Engineer: The target is the TlpA family protein disulfide reductase from Alicyclobacillus, and the binder is a nanobody. Residues are numbered sequentially along each chain as shown.

Target: MRQGRWLAAALAAVLLTAGCGVSQGGASNSAGEANRSADAGTNAATASAPSAIAVPGHPAPAFTLTNLQTGQSVSLSQLLGSKPIILNVWASWCQPCNAETPDLVHAAQQYGQQVQFVGVNLTSLDSADKAKAFVAKYHVPYTVLSDAKGTFYDTYGITAVPTTYVISPKGIVVAVHTGQIVSQQAVTAIVKEAMSAT

Starting nanobody: EVQLVESGGGVVQPGGSLRLSCAASGSTSSVKIMAWYRQAPGKQRELVALITTDGDIRSADSVKGRFTISRVNAKDTVYLQMNSLRPEDTALYYCYMAGFEDGYFMFYWGQGTLVTVSS

Predicted starting complex, target first:
Amino acid sequence: MRQGRWLAAALAAVLLTAGCGVSQGGASNSAGEANRSADAGTNAATASAPSAIAVPGHPAPAFTLTNLQTGQSVSLSQLLGSKPIILNVWASWCQPCNAETPDLVHAAQQYGQQVQFVGVNLTSLDSADKAKAFVAKYHVPYTVLSDAKGTFYDTYGITAVPTTYVISPKGIVVAVHTGQIVSQQAVTAIVKEAMSAT
Amino acid sequence: EVQLVESGGGVVQPGGSLRLSCAASGSTSSVKIMAWYRQAPGKQRELVALITTDGDIRSADSVKGRFTISRVNAKDTVYLQMNSLRPEDTALYYCYMAGFEDGYFMFYWGQGTLVTVSS
């Protein structure tokens, strides 16, 4: 076995013609060397939605967010412990988020010793004042975190609200539930799912 | 799948004007919110202007009186007229739409169009 000759690939790295993506007039070049994606013709496929990063069976992505009411920093590692977490992602203007919250509040009052409920407001797509009004309106009894910088939105790959994550005590995503949880019975099923997580 | 395509970005001098447009492709049957966001290098993405299908409009204080959001009757196109541009307006401008789907809101983002304001 002998190694072949090495050829130094002289790469003429033309700096940065990129920045523009699909900039002006379809003369894109990060999408095509001739500034137009050659094969897809000009039906430039825009970037697809990012892969879901918080997927069942994988570690929940780390976060550090601000407690909406107290202003203190709270990290996922500080929330992890002996209880599974039900992490509910919402926005104040989201009618399905409003509709499910009474059932979540009721379940949090009933099961709070077995399961930790945590809310995350997408504050970068909402406002802190409206998020506080939402919490007051429904008497939300659990911690609500504020994603003012949008880093949680980006890291979790959030594409819809409401979205509810079940996270095991060891920080593994057990399940992801997209959309309104439509009944108290459906909330209870998610609580039981969380309590089965190890 | 809904895809948003922005256009109209470019390089202009201070005091100049640009008009951004955003066209949606795919099914947009329940879009309720259309907006423009911007992100300057090293800064957080911020709302520039928002219009609802009911005609409510909001704008960032930094652009009030200079930028106007509008939409076309077909609901598939949103515009941002930018007047009296300043160097601080230099950013990637993103089209955003939020559409109601069966029991949830789905978020749609364009890839962005660059606006550079420099002498």

Every structure and every binding outcome discussed here is computed by a model; none has been measured. The first mutation is Gly103→Asp, in CDR3 of the binder. What does it do to the starting design?

Analyst: It is predicted to impair binding severely, so the starting design stays the reference. There, binder Gly103 makes a backbone-to-backbone hydrogen bond with target Gln180. With Asp103 the model finds no placement it trusts, so no new contacts can be read. A likely reason is that glycine has no side chain, while aspartate brings both bulk and charge to a spot where the backbone sits close to the target.

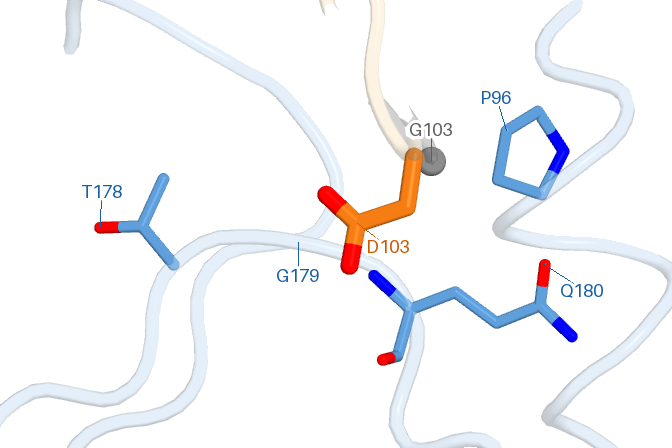
Gly103→Asp, with the old side chain in gray, the new one in orange and target residues Pro96, Thr178, Gly179 and Gln180 in blue. In every panel, a dashed line is a polar contact in that particular model; a bond that most other predictions lack is treated as absent in the text.

Engineer: Next is Arg58→Lys, in CDR2. Both side chains are positively charged, and the target has Lys130 close by. Does the swap matter?

Analyst: Yes, by a large margin: it is expected to enhance affinity, and the Lys58 design becomes the new reference. Arg58 sits near target Lys130, like charge beside like charge, and makes no favorable contact of its own. In a shifted pose, the Lys58 side chain hydrogen-bonds to the backbone of target Thr123, Ser124 and Asp126. Elsewhere in the binder, Lys32 now packs against Trp93, Leu50 against Leu125, and Asp56 forms a salt bridge with Lys130. Tyr37 and Trp109 lose their packing on Leu125, and Gln44 loses Lys149. Since the positive charge remains, the gain probably comes from the new bonds and the resettled pose rather than from removing repulsion.

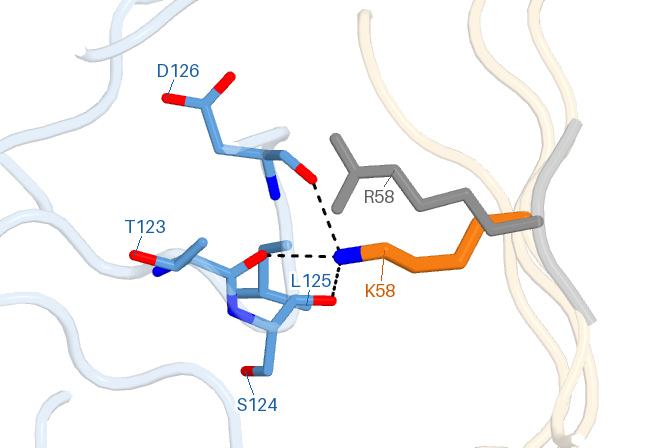
Arg58→Lys in CDR2, drawn with target residues Thr123, Ser124, Leu125 and Asp126.

Engineer: This round pairs two CDR3 mutations, Tyr96→Ser and Phe105→Leu. What becomes of the reference with both?

Analyst: The pair comes out far behind in the prediction, and the reference is unchanged. Before the change, binder Tyr96 packs against Leu125 and Tyr153 and hydrogen-bonds to Tyr153. Phe105 packs against Trp93, Cys94 and Pro96, and its backbone bonds to that of Val161. Neither replacement has a placement the model trusts. Both mutations shrink an aromatic side chain, so lost packing surface is a plausible cause, but the round cannot say which one does the damage.

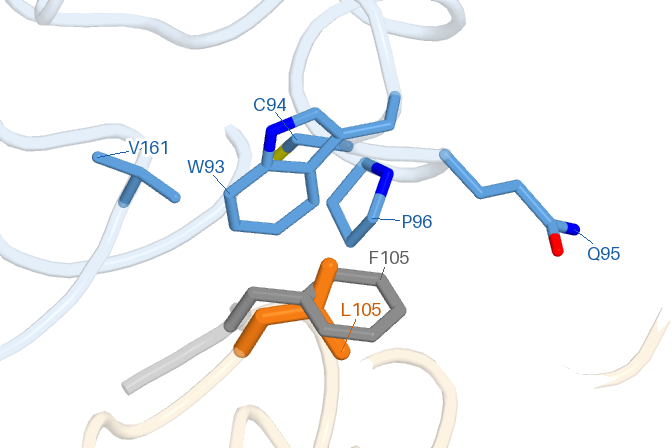
Phe105→Leu in CDR3, shown against target residues Trp93, Cys94, Gln95, Pro96 and Val161.

Engineer: Two neighbors change together now: Gly103→Met and Tyr104→Glu. Can that stretch of CDR3 take them?

Analyst: Not according to the model, which expects the double mutation to hurt badly. The reference stays. It has the Gly103 backbone bond to Gln180, with Tyr104 packing against target Ala160 and Gly179. The mutant's pose is too uncertain to show what replaces them. Methionine adds bulk where glycine had none, and glutamate puts a charge against a nonpolar patch. Either could be harmful, and their effects are not separated here.

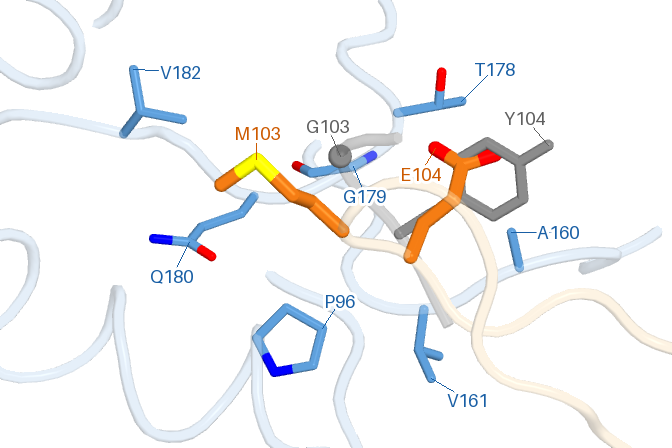
Gly103→Met and Tyr104→Glu, with target residues Pro96, Ala160, Val161, Thr178, Gly179, Gln180 and Val182.

Engineer: Then take position 104 alone, with a nonpolar replacement: Tyr104→Leu. How does it fare?

Analyst: It is expected to reduce affinity, plainly though not drastically, and the reference holds. Leu104 packs against the same two target residues as tyrosine, Ala160 and Gly179. The differences lie around it: the pose shifts, Gly103 loses its backbone bond to Gln180, and Met106 no longer packs against Thr159. The drop therefore seems to come from those neighboring losses more than from leucine's own fit.

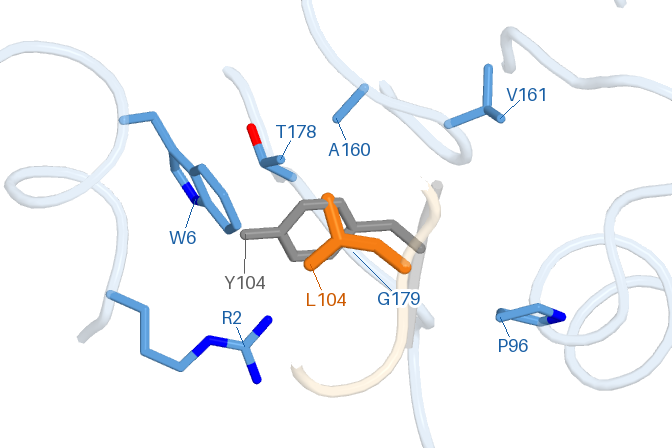
Tyr104→Leu, drawn with target residues Arg2, Trp6, Pro96, Ala160, Val161, Thr178 and Gly179.

Engineer: Moving to CDR1, the mutation is Ile33→Pro. Isoleucine packs against target Trp93. Is proline a fair substitute?

Analyst: The prediction puts it behind the reference, again by a plain margin, so Ile33 remains. Pro33 still packs against Trp93, but the pose shifts around it. Lys32 loses Trp93, Lys58 loses its bond to the Ser124 backbone, and Tyr96 loses its hydrogen bond to Tyr153. Tyr37 gains a bond to the Ser124 backbone and packing on Leu125, which evidently does not compensate. Proline is unusually rigid, so it may force the loop into a less suitable shape.

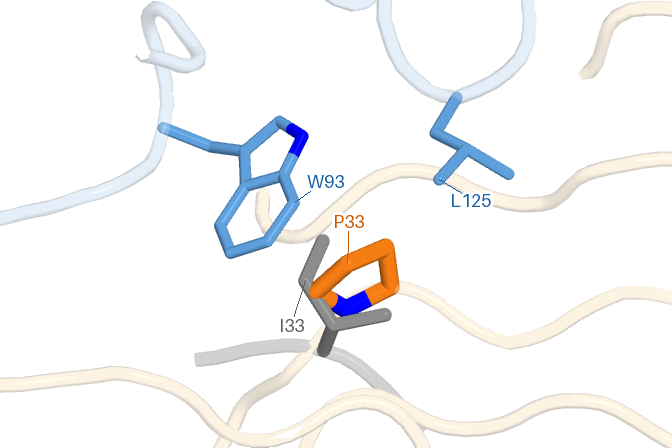
Ile33→Pro in CDR1, with target residues Trp93 and Leu125.

Engineer: Another pair: Lys58→His in CDR2 and Tyr104→Trp in CDR3. One alters the hydrogen-bonding residue, the other enlarges an aromatic. What is the result?

Analyst: Together they are predicted to destabilize the complex strongly, and the reference stands. It relies on Lys58 bonding to the backbone of Thr123, Ser124 and Asp126, and on Tyr104 packing against Ala160 and Gly179. The model offers no dependable pose for the mutant. Histidine is shorter than lysine and may not reach the same partners, while tryptophan may be too large for its site. The two effects remain entangled.

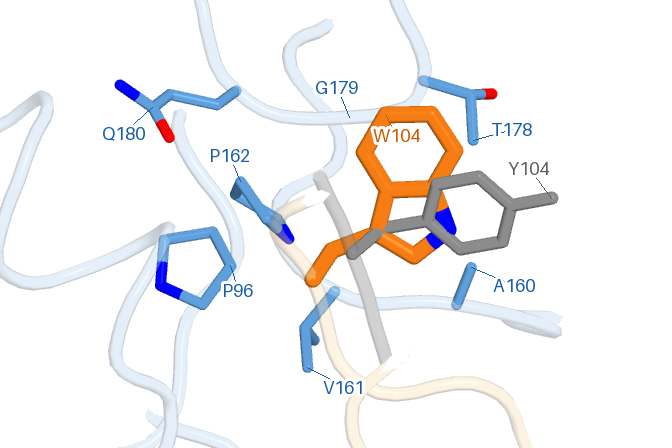
Tyr104→Trp, shown with target residues Pro96, Ala160, Val161, Pro162, Thr178, Gly179 and Gln180.

Engineer: Back to CDR1 for Lys32→Glu, which reverses a charge right beside Ile33. Does target Trp93 care?

Analyst: The mutation is predicted to improve binding, and Glu32 is carried into the new reference. The contacts do not show why: lysine packs against Trp93 before, glutamate packs against it after, and the pose shifts somewhat. The reversed charge is the obvious difference, yet no charged target partner appears for it.

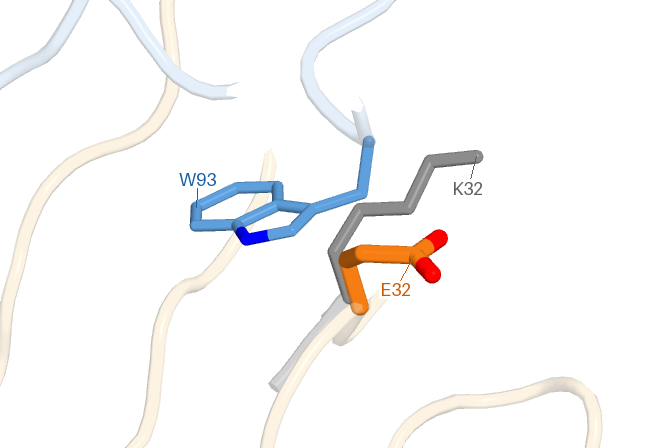
Lys32→Glu in CDR1, drawn beside target residue Trp93.

Engineer: Now Glu101→Gln in CDR3. Glu101 forms a salt bridge with target Arg2, and glutamine cannot. What does losing that charge cost?

Analyst: Essentially nothing in the prediction, which rates the two designs about equal, so the reference keeps Glu101. Gln101 has no steady contact with the target, and the pose moves a little. The salt bridge to Arg2 apparently contributes little to the modelled binding.

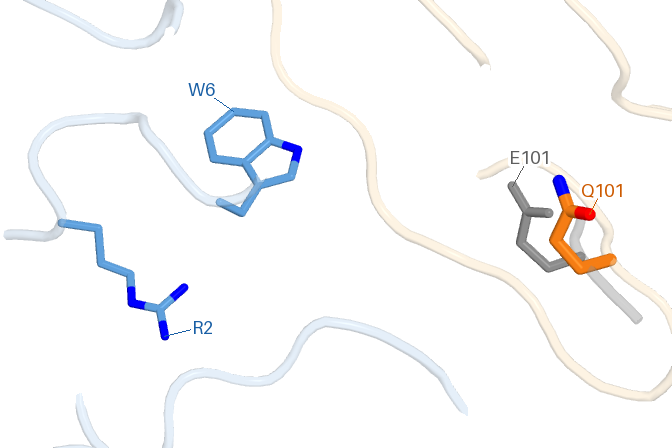
Glu101→Gln in CDR3, with target residues Arg2 and Trp6.

Engineer: Phe105 returns, this time by itself: Phe105→Arg. Could a long, charged side chain work there?

Analyst: It is expected to hurt, and heavily; Phe105 stays in the reference. The phenylalanine packs against Trp93, Cys94 and Pro96, with a backbone bond to Val161. Arg105 yields no pose worth reading. Replacing a nonpolar aromatic with a positive charge probably forfeits that packing, and here no second mutation shares the blame.

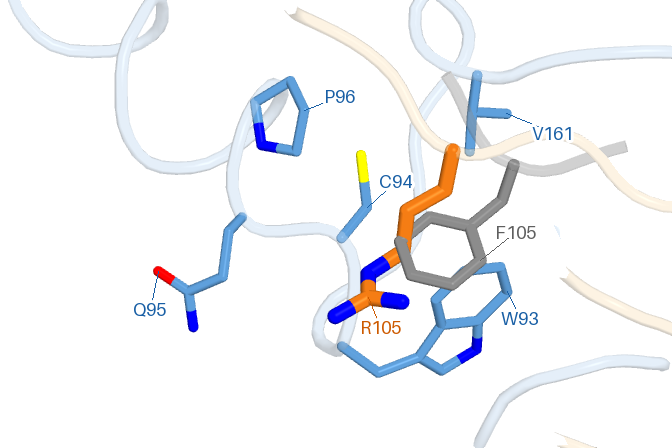
Phe105→Arg in CDR3, with target residues Trp93, Cys94, Gln95, Pro96 and Val161.

Engineer: Tyr104→Leu comes up again, now on a reference that carries Glu32. Is the answer the same?

Analyst: No, this time the prediction shows no real difference, and the reference keeps Tyr104. Leu104 again packs against Ala160 and Gly179. The pose shifts, but the Gly103 bond to Gln180 is not among the losses, and Met106 gains packing on Ala160. That fits the earlier inference: leucine itself is acceptable, and what happens around it sets the outcome.

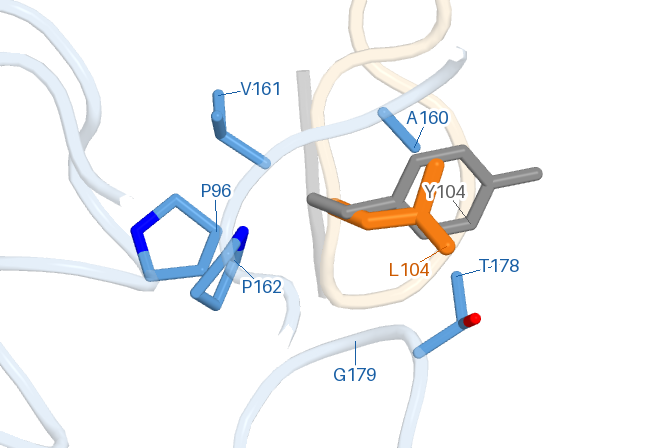
Tyr104→Leu on the Glu32 reference, with target residues Pro96, Ala160, Val161, Pro162, Thr178 and Gly179.

Engineer: Two tyrosines in CDR3 change at once: Tyr96→Leu and Tyr104→Val. Both become smaller and lose their hydroxyl. Where does that leave the design?

Analyst: It comes out ahead in the prediction, and the double mutant becomes the reference. Leu96 touches Leu125 and Tyr153 only lightly, without the former hydrogen bond to Tyr153. Val104 keeps Gly179 but not Ala160. In the shifted pose, Tyr37 packs against Leu125, and Met106 trades Thr159 for Ala160. The direct contacts shrink, so the benefit may come from the rest of the interface settling better. How much each mutation contributes is unknown.

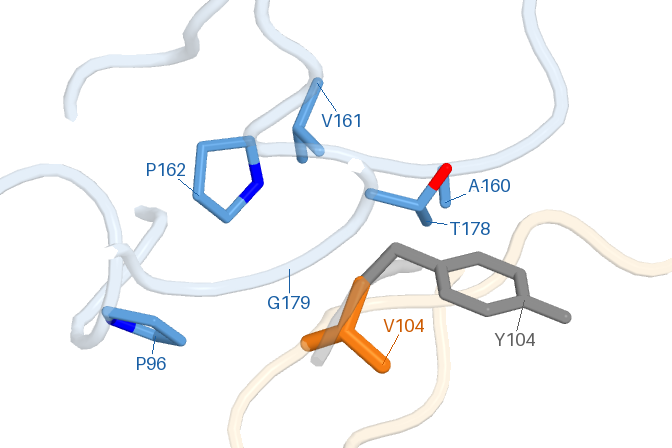
Tyr104→Val, drawn with target residues Pro96, Ala160, Val161, Pro162, Thr178 and Gly179.

Engineer: Next, Phe107→Leu, near the end of CDR3. Phe107 touches more of the target than any other binder residue. Is leucine enough?

Analyst: Binding is predicted to be impaired severely, so Phe107 stays. It packs against Trp93, Leu122, Leu125, Tyr153, Ile158, Thr159, Ala160 and Val161, and its backbone bonds to Thr159. Leu107 keeps that bond but packs only against Leu125, Tyr153 and Thr159. Val104 picks up Ala160 and Val161, and Tyr37 bonds to the Ser124 backbone, while Lys58 loses its bond to Ser124 and Met106 loses Ala160. Leucine is nonpolar too, so the shortfall is probably one of size and aromatic surface.

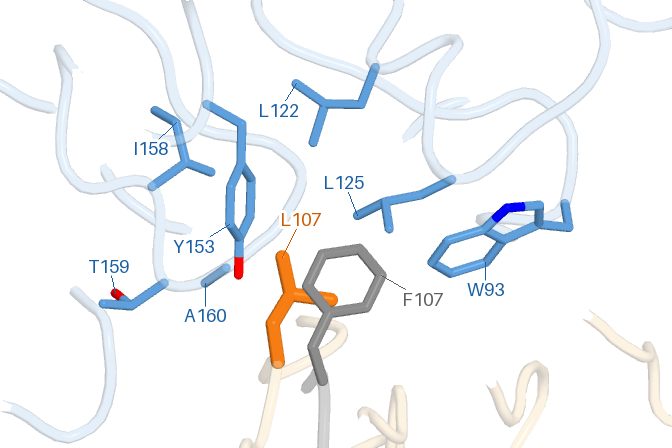
Phe107→Leu, with target residues Trp93, Leu122, Leu125, Tyr153, Ile158, Thr159 and Ala160.

Engineer: The same position again, with a charge: Phe107→Asp. What does the model make of it?

Analyst: It is predicted to destabilize the complex by a wide margin, and the reference is untouched. No trustworthy pose emerges. A small, negatively charged side chain is a poor match for a largely nonpolar pocket, which is the likely explanation.

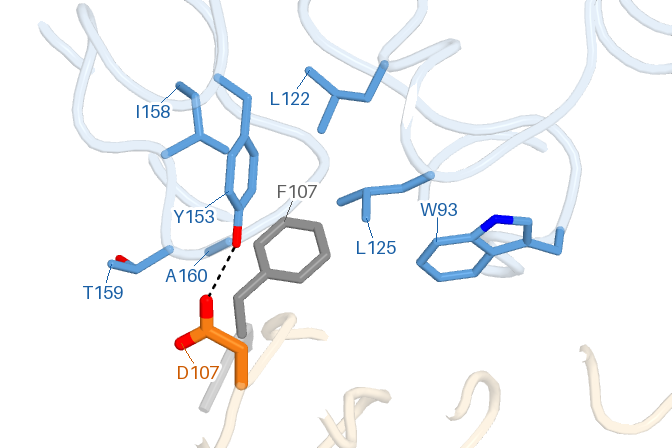
Phe107→Asp, with target residues Trp93, Leu122, Leu125, Tyr153, Ile158, Thr159 and Ala160.

Engineer: Two conservative mutations together: Asp56→Glu in CDR2 and Met106→Ile in CDR3. Do they shift the balance?

Analyst: Hardly at all; the expected affinity is about the same, and the reference keeps Asp56 and Met106. Glu56 preserves the salt bridge with target Lys130, as its matching charge would suggest. Ile106 makes only light contact with Thr159 and Ala160, where methionine packs against Ala160. Any small opposing effects would be hidden in the pair.

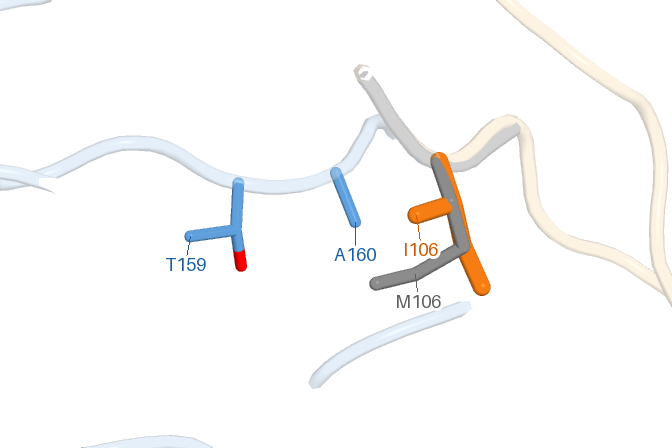
Met106→Ile in CDR3, with target residues Thr159 and Ala160.

Engineer: Which design is best overall, and how does it differ from the start?

Analyst: The best is the reference that came out of the Tyr96→Leu and Tyr104→Val round. It carries Glu32, Lys58, Leu96 and Val104, and is predicted to bind far better than the starting design.

Final nanobody: EVQLVESGGGVVQPGGSLRLSCAASGSTSSVEIMAWYRQAPGKQRELVALITTDGDIKSADSVKGRFTISRVNAKDTVYLQMNSLRPEDTALYYCLMAGFEDGVFMFYWGQGTLVTVSS

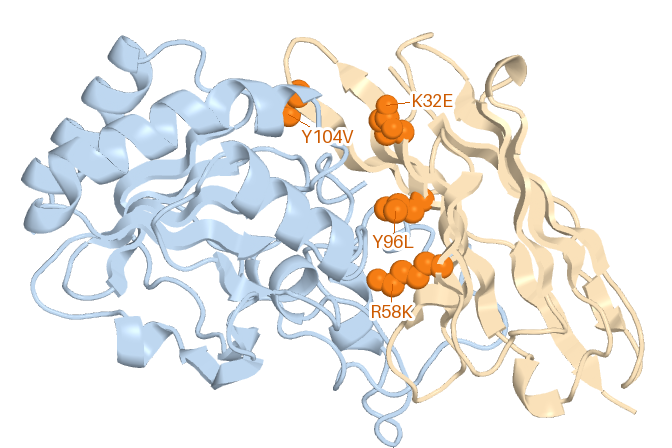
The whole final complex, with the target in pale blue, the binder in pale orange and the side chains that differ from the start as orange spheres.

Engineer: So what does this target want from a binder?

Analyst: The predictions favor a large aromatic at 107 above all, filling the nonpolar pocket from Trp93 to Val161; leucine and aspartate both fail there. Position 105 also favors phenylalanine, against Trp93, Cys94 and Pro96. Arginine is clearly disfavored, while leucine was seen only in a losing pair.

At 103, glycine is the safe choice beside Gln180. Aspartate fails alone and methionine fails in company, so side chains there are best avoided. Position 104 seems to suit a modest nonpolar residue: valine belongs to a winning pair, and leucine depends on its surroundings. Glutamate and tryptophan appear only in losing pairs, which makes them doubtful rather than excluded.

In CDR2, lysine at 58 is strongly favored over arginine for its bonds to the backbone of Thr123, Ser124 and Asp126, and histidine is a risk. An acid at 56 pairs with Lys130, and aspartate or glutamate seems to serve. In CDR1, the model prefers isoleucine to proline at 33 and glutamate to lysine at 32, though the latter preference is unexplained.

Leucine at 96 is acceptable alongside Val104, so the tyrosine's hydrogen bond is not essential. Positions 101 and 106 look forgiving of the mild changes tried. The broader lesson is to protect the aromatic core and the close backbone contact first, then tune charge and size around them.